# Designing an antibody Fv against a bAvd-like protein

The target was a bAvd-like domain-containing protein from Pseudomonadota.

Target sequence: MALHTDTEIYKATYSLAQLVTQLVAGMPRNYKADFGAELRKRCMGLVMRVYEANTAADRVDVLRSMRQEVEAVNLCLRLSVDLKLISRGQYGRAIAITESIGKQATGWQKQSERALDAGLSRQPGQRAFESGRAAGPQAHRQAQKGYRRQSSE

Starting Fv, with each chain numbered sequentially: VH: QVQLVQSGAEVKKPGASVKVSCKASGYTDDDYDIHWVRQAPGQGLEWMGTIFLPNGQTNYAQKFQGRVSMTRDTSTSTVYMELSSLRYEDTAVYYCARTPDDDDDDDDLTIQLGLEYWGQGTLVTVSS VL: QSVLTQPASVSGSPGQSITISCTGTSSDVAFNGLVSWYQQHPGKAPKLMIYEVSKRPSGVSSRFSGSKSGNTASLTISGLQAEDEADYYCFSLASAIETVFGGGTKLTVL

Structure prediction before any mutation:
């Protein structure tokens, strides 16, 4: 089993946690204890989600939850800039990381859904009795490239 | 018109400190980053650090930790960079630079990492 | 401290197109859409030419374009002119909290 700490998504979530910890340290005291602490906690939660997804037997639900949690972090970051707690440059650095995390989580989720749909779990202890044999994502639809609807951007 | 006007050239001895100022004009909003970048003669650009104007939070390049201090005076729209324990290799032109203007469109609260406005530079010479 | 690698020099003749590369060693540095490019003439402050990989500030010629592929960002100058002779720097994240310039590329116009 490859260590989850060697993945690009782990590196991205850890980088976000480092950045946000610094940003919160610079916030006014009345924001650190509630708003800042919540933002830090959410970012550390993303790091734990990577570990959880790497060790889960069925990681699709973990990754789906992780994507929702990224959007919550994005909202807190937007509010941080609107309240002038962080600069637009600091916001840009943070959002670049959360976008990277979101794209990787989406790609990992879609890859995991394809594996379940195709029945590629052929481990000796996971024979055809695996419950996910035919329950994968919509096998009749082509997955779009990227982590969101691909269009001419 | 955003302008960043820096203090004049300085000559310092090794071991001294230098404090370079950067006065902003042409805007009243203070929610921008100010970066400091230096360039030794014949060399490339070297990022030193940044200061976030609303709360004074700083981030310094590891190379300068312990020797650099960036501060602000919001009443005069002036940022200061102080470099202590000067060495001969600190001889350089020191620039302040500001991040790009905001976009008024809500969809354009976007990622902007760039140094759009630059001061004229301040030559600091360290010699005995 | 540099994690952004640029060629030391490139050259081209008037009217040609040239490309300057900027390769990051960390996947979260050059490829989060935050790469910017600077032109510097001798004795002058740098000038922002490209931000967010491929966007041009107002007043920058459309002969300058930026792109990214994998871990490498590129600045392309088409229709090369004598005044394009300068040093060019890329700029991006070095880590979660630091930014860095590339080592710089001297463009010579023959």
């Amino acid at each position: 089993m490859a260590l989850h700490t060697d993945t690009e998504i782990y590196k991205a979530t850890y980088s976000l946690a480092q950045l946000v910890t610094q940003l919160v340290a610079g916030m006014p005291r009345n924001y650190k204890a509630d708003f800042g602490a919540e933002l830090r906690k959410r970012c550390m939660g993303l790091v734990m989600r990577v570990y959880e997804a790497n060790t889960a037997a069925d990681r699709v639900d973990v990754l789906r939850s992780m994507r929702q949690e990224v959007e919550a972090v994005n909202l807190c970051l937007r509010l941080s800039v609107d309240l002038k707690l962080i600069s637009r440059g600091q916001y840009g650095r943070a959002i670049a990381i959360t976008e990277s995390i979101g794209k990787q989580a989406t790609g990992w989720q879609k890859q995991s859904e394809r594996a379940l749909d195709a029945g590629l779990s052929r481990q000796p202890g996971q024979r055809a009795f695996e419950s996910g044999r035919a329950a994968g994502p919509q096998a009749h639809r082509q997955a779009q490239k990227g982590y969101r609807r691909q269009s001419s951007e | 018109q955003v302008q960043l006007v820096q203090s004049g050239a300085e000559v310092k001895k090794p071991g001294a400190s230098v404090k370079v100022s950067c006065k902003a004009s042409g805007y009243t909003d203070d929610d921008y980053d100010i970066h400091w970048v230096r360039q030794a003669p014949g060399q490339g650009l070297e990022w030193m650090g940044t200061i976030f104007l609303p709360n004074g939070q700083t981030n310094y390049a590891q190379k300068f930790q312990g020797r650099v201090s960036m501060t602000r005076d919001t009443s005069t729209s002036t940022v200061y960079m102080e470099l202590s324990s000067l060495r001969y290799e600190d001889t350089a032109v020191y620039y302040c630079a500001r991040t790009p203007d905001d976009d008024d469109d809500d969809d354009d609260l976007t990622i902007q990492l760039g140094l759009e406005y630059w001061g004229q530079g301040t030559l600091v010479t360290v010699s005995s | 401290q540099s994690v952004l690698t640029q060629p030391a020099s490139v050259s081209g003749s008037p009217g040609q197109s040239i490309t300057i590369s900027c390769t990051g060693t960390s996947s979260d540095v050059a490829f989060n859409g935050l790469v910017s490019w600077y032109q510097q003439h001798p004795g002058k402050a740098p000038k922002l030419m490209i931000y967010e990989v491929s966007k041009r500030p107002s007043g920058v010629s459309s002969r300058f374009s930026g792109s990214k592929s994998g871990n490498t960002a590129s600045l392309t100058i088409s229709g090369l002119q004598a005044e394009d002779e300068a040093d060019y720097y890329c700029f991006s994240l070095a880590s979660a909290i630091e930014t860095v310039f590339g080592g710089g590329t001297k463009l010579t116009v023959l």

All structures and effects on binding described here were computed, not measured.

## Heavy I111V, light L34D and light A96I

In CDR-H3, heavy I111 rested against target G92 and I95. Light L34 in CDR-L1 touched target A96, and light A96 in CDR-L3 touched target S15.

Swapping all three scored below the starting design, which remained the baseline. No reliable pose emerged. Shortening a hydrophobic side chain, burying a charge or crowding CDR-L3 could each have contributed.

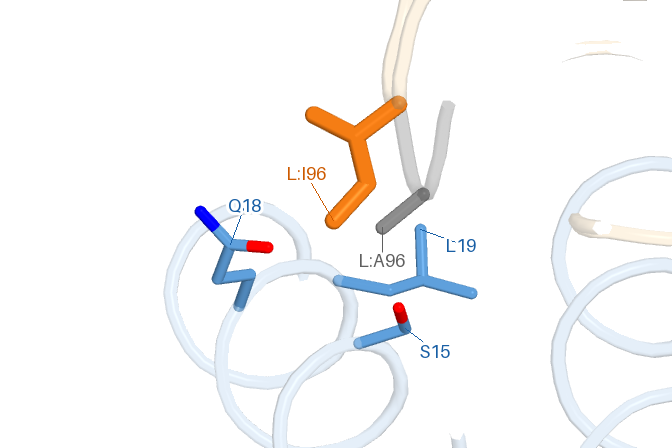
Light A96I near target S15, Q18 and L19, with the old side chain gray, the new one orange and target residues blue. Each close-up shows one of several predicted models, with close polar atoms joined by dashes; a bond that most other predictions lack is treated as absent in the text.

## Heavy D33S

Heavy D33 in CDR-H1 formed a hydrogen bond with target S87.

With serine there, the variant scored below the baseline and could not be placed with confidence. Serine is shorter than aspartate and uncharged, so it may have failed to sustain that bond.

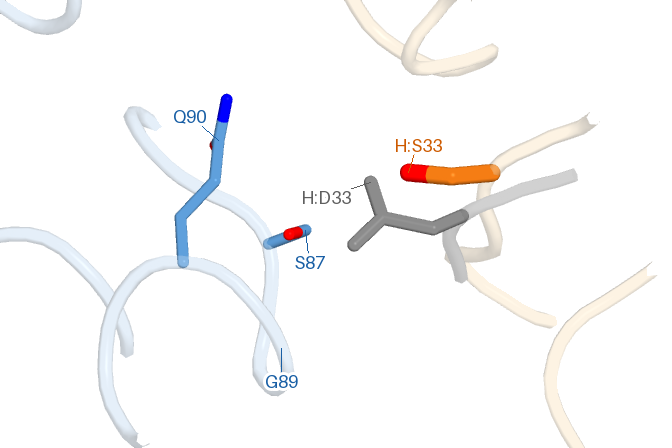
Heavy D33S beside target S87, G89 and Q90.

## Heavy D29E, D33S and L109W

Two swaps accompanied heavy D33S. Heavy D29 in CDR-H1 had no lasting target contact, whereas heavy L109 in CDR-H3 nestled among target R78, V81, R88 and Y91.

This combination scored far below the baseline. Its pose was uncertain, but the drop exceeded that for D33S alone, plausibly because tryptophan was too bulky for the leucine's site.

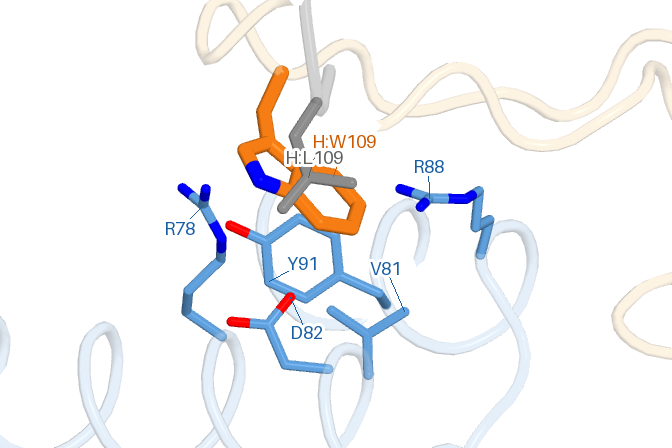
Heavy L109W, overlaid on the earlier pose, among target R78, V81, R88 and Y91.

## Heavy F52W, heavy D108E and light N32G

Heavy F52 in CDR-H2 lay against target loop residues K84, I86 and S87. Heavy D108 in CDR-H3 had no consistent partner, and light N32 in CDR-L1 touched target A96.

The variant scored above the baseline and replaced it. In a shifted pose, tryptophan kept the loop contacts and added target L85. Heavy E108 only grazed target R88, and light G32 made no stable contact. Heavy N55 lost its bond to the target L85 backbone, while heavy Q57 and light I97 lost packing against target G26 and L19, respectively. The larger ring may have covered the loop better, but no swap was tested alone.

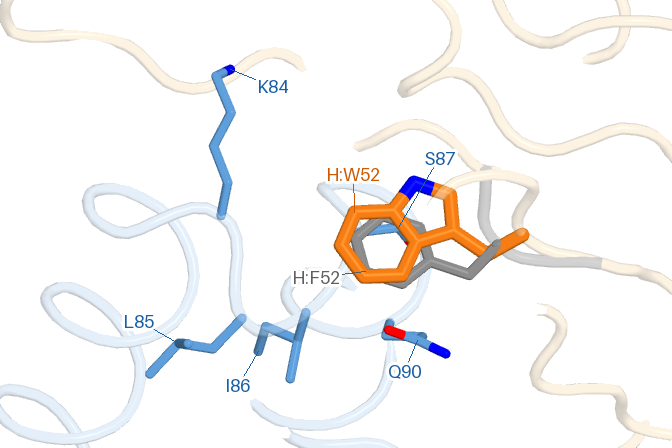
Heavy F52W against target K84, L85, I86 and S87.

## Light I97F

Light I97 in CDR-L3 touched target Q22, and its backbone hydrogen-bonded to target R93.

Phenylalanine scored above the baseline and was carried forward. The pose moved, and the ring lay across target Q18, L19 and Q22. Heavy Q57 gained packing against target Q22 and a hydrogen bond to Q90, while the heavy T58 backbone bonded to target Q22. A broad, flat ring probably suited this helix surface and helped CDR-H2 settle nearby.

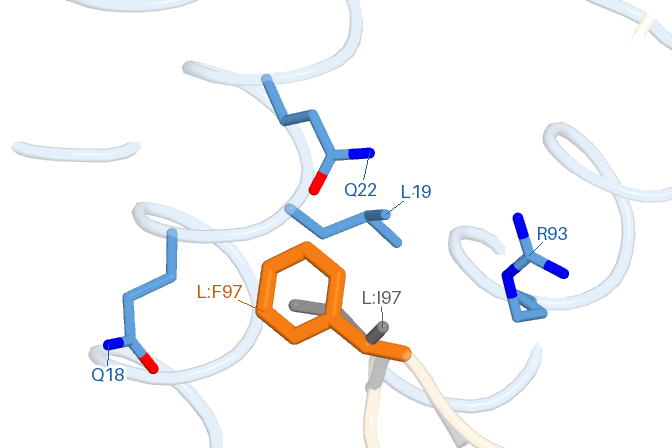
Light I97F with target Q18, L19, Q22 and R93.

## Light V29L

Light V29 in CDR-L1 contacted target I97.

Lengthening it to leucine scored about level with the baseline, so valine stayed. Leucine had no persistent target contact, while heavy D33 gained a hydrogen bond to the target G89 backbone. The lost contact was perhaps minor, or offset by that gain.

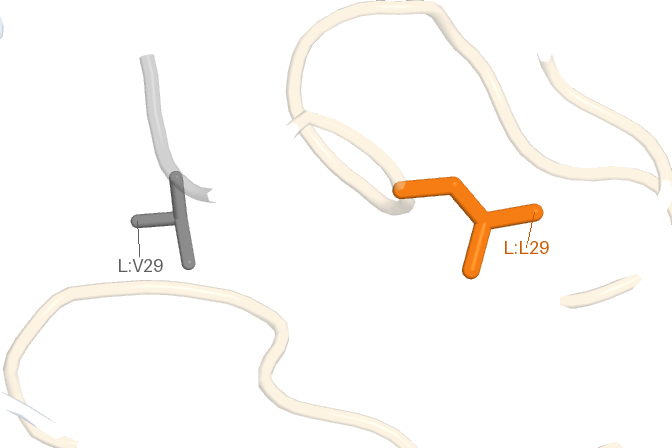
Light V29L, with the old binder overlaid on the new pose and no target residue near enough to draw.

## Heavy W52K, L109I and L113F

Heavy W52 now covered target L85, I86 and S87. In CDR-H3, heavy L109 still met target R78, V81, R88 and Y91, and heavy L113 touched target G89 and R93.

Together the swaps scored far below the baseline and gave no dependable pose. Lysine may have been unwelcome near the target's basic residues, or phenylalanine too large for its site, but the causes could not be separated.

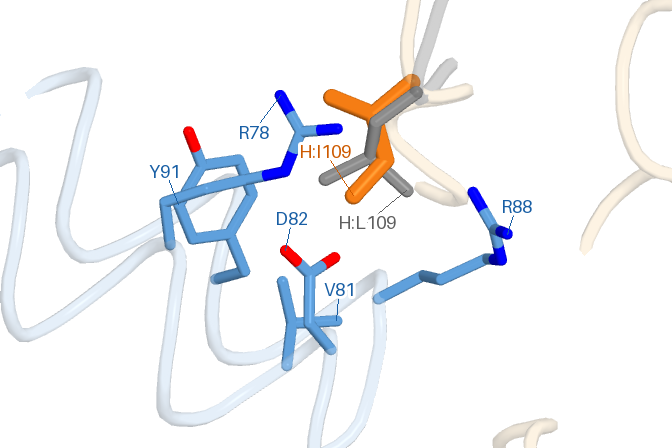
Heavy L109I, overlaid on the earlier pose, with target R78, V81, R88 and Y91.

## Heavy W52N and light D28H

This variant replaced the same loop-covering tryptophan along with light D28 in CDR-L1. That aspartate sat against the like-charged target E8 and bonded through its backbone to target S100.

The pair scored roughly even with the baseline and was not kept. In a shifted pose, heavy N52 hydrogen-bonded to target S87 and touched Q90, while light H28 had no regular contact. Heavy D31 gained packing, a backbone hydrogen bond and a salt bridge with target R88; heavy T58 lost its bond to target Q22. New polar contacts and relief of charge repulsion may have compensated for the missing ring.

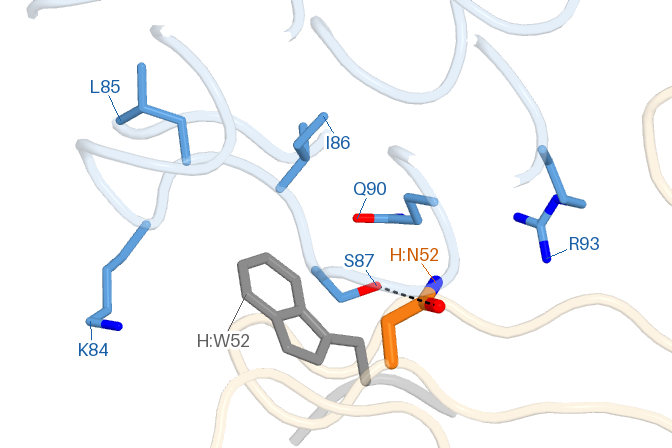
Heavy W52N near target L85, I86, S87 and Q90.

## Light A96E and F97W

Light A96 touched target S15 and bonded through its backbone to target R93. Its neighbor F97 spanned target Q18, L19 and Q22.

Enlarging both scored below the baseline. Tryptophan kept the ring's partners, and glutamate added a hydrogen bond to target S15. However, the pose shifted, and target R93 lost both that backbone bond and its contact with heavy L113. The extra bulk may have pushed the binder out of position.

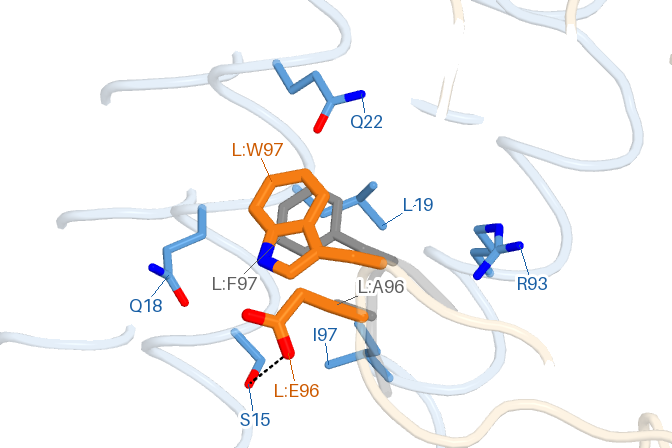
Light A96E and F97W with target S15, Q18, L19, Q22 and R93.

## Heavy L109R

This swap put a positive charge where leucine had met target R78, V81, R88 and Y91.

The variant scored about the same as the baseline, and leucine was retained. Arginine touched only target R78, a like charge, while heavy D33 gained a bond to the target G89 backbone. These contacts did not readily explain the tolerance.

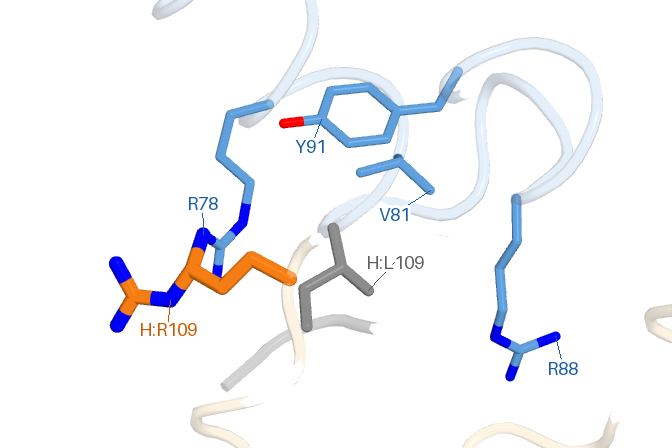
Heavy L109R among target R78, V81, R88 and Y91.

## Heavy T110Q

Heavy T110 in CDR-H3 hydrogen-bonded to target R88 through its backbone.

Glutamine scored on a par with the baseline and was not adopted. The pose shifted, leaving it just brushing target R88, which suggested that the bond was dispensable.

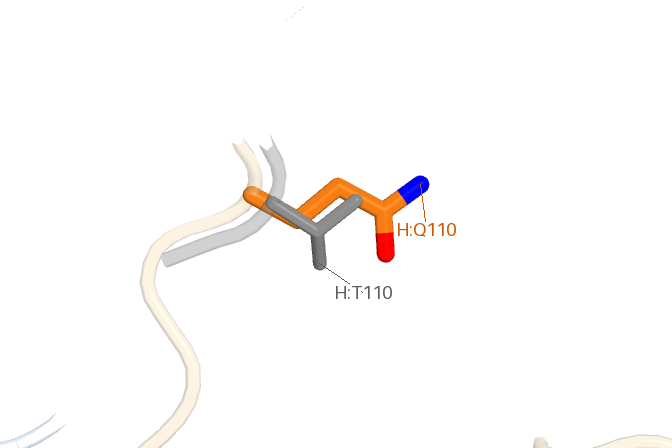
Heavy T110Q, with the old binder overlaid on the new pose and no target residue within drawing range.

## Heavy D102G, heavy Q112R and light F97I

In CDR-H3, heavy D102 lay against target R88 in a salt bridge, and heavy Q112 skimmed target R88 and G89. Light F97 covered target Q18, L19 and Q22.

The result scored below the baseline. The pose changed, glycine lost the aspartate's contacts, and heavy R112 pressed against the like-charged target R88. Light I97 made only a backbone bond to target R93. Losing the ring probably hurt, given the earlier single swap, and charge repulsion may have added to the cost.

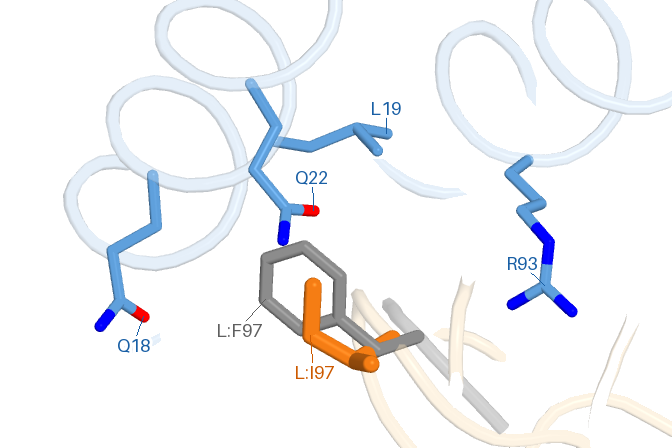
Light F97I near target Q18, L19, Q22 and R93.

## Heavy D102Y and light F97L

These swaps again replaced the salt-bridge partner of target R88 and the ring across target Q18, L19 and Q22.

This variant also scored below the baseline. In an altered pose, tyrosine touched target R88 without pairing its charge, and leucine reached only target L19. Reduced helix coverage was a likely cause, though either swap could have contributed.

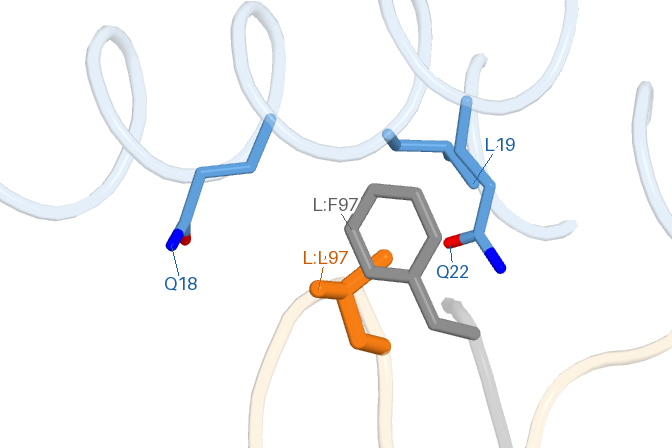
Light F97L beside target Q18, L19 and Q22.

## Heavy L109I and Q112G

Heavy L109 contacted target R78, V81, R88 and Y91, while heavy Q112 made only glancing contact with target R88 and G89.

Scoring above the baseline, this pair was kept. Isoleucine held all the leucine's partners except target R78, and glycine's contact remained faint. As the pose shifted, heavy D33 bonded to the target G89 backbone, the heavy P100 backbone bonded to target R88, and heavy L113 reached target G92. The heavy T58 hydrogen bond and heavy D102 salt bridge were lost. Glycine may have let CDR-H3 settle more closely, but neither swap was isolated.

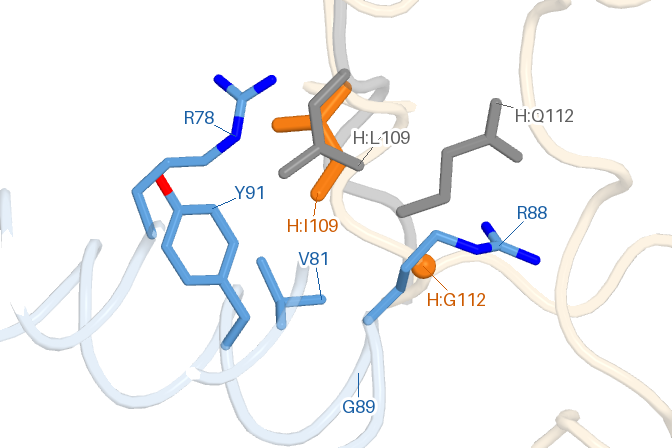
Heavy L109I and Q112G with target V81, R88, G89 and Y91.

## The final design

The last variant was the best overall, scoring far above the start with a confidently predicted interface. It carried heavy F52W, D108E, L109I and Q112G, plus light N32G and I97F.

Final sequence: VH: QVQLVQSGAEVKKPGASVKVSCKASGYTDDDYDIHWVRQAPGQGLEWMGTIWLPNGQTNYAQKFQGRVSMTRDTSTSTVYMELSSLRYEDTAVYYCARTPDDDDDDDEITIGLGLEYWGQGTLVTVSS VL: QSVLTQPASVSGSPGQSITISCTGTSSDVAFGGLVSWYQQHPGKAPKLMIYEVSKRPSGVSSRFSGSKSGNTASLTISGLQAEDEADYYCFSLASAFETVFGGGTKLTVL

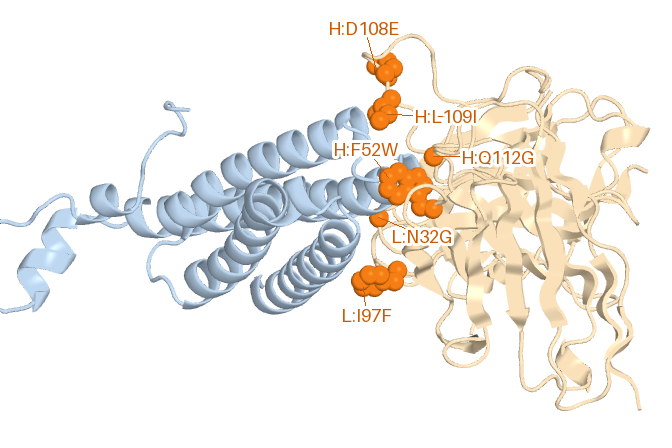
The final complex, with the target pale blue, the binder pale orange and side chains changed from the start as orange spheres.

## What the target wanted from a binder

The predictions most clearly favored phenylalanine at light 97, across target Q18, L19 and Q22, and aspartate over serine at heavy 33, bonding to target S87 and G89. Variants with isoleucine, leucine or tryptophan at light 97 scored lower, although the latter two carried other swaps. At heavy 52, tryptophan covered the target's L85 to S87 loop, but a hydrogen-bonding asparagine also appeared workable.

In CDR-H3, the favored design set medium-sized aliphatic residues, heavy I109, I111 and L113, against the target surface formed by V81, R88, G89, Y91 and G92, with glycine at heavy 112. Light L93 and the light A96 backbone engaged target R93. Heavy 109 tolerated arginine, and the heavy D102 salt bridge seemed optional.

More tentatively, since the evidence came from combined swaps, the predictions argued against large aromatics at heavy 109 and 113, positive charges at heavy 52 and 112, and acidic side chains at light 34 and 96.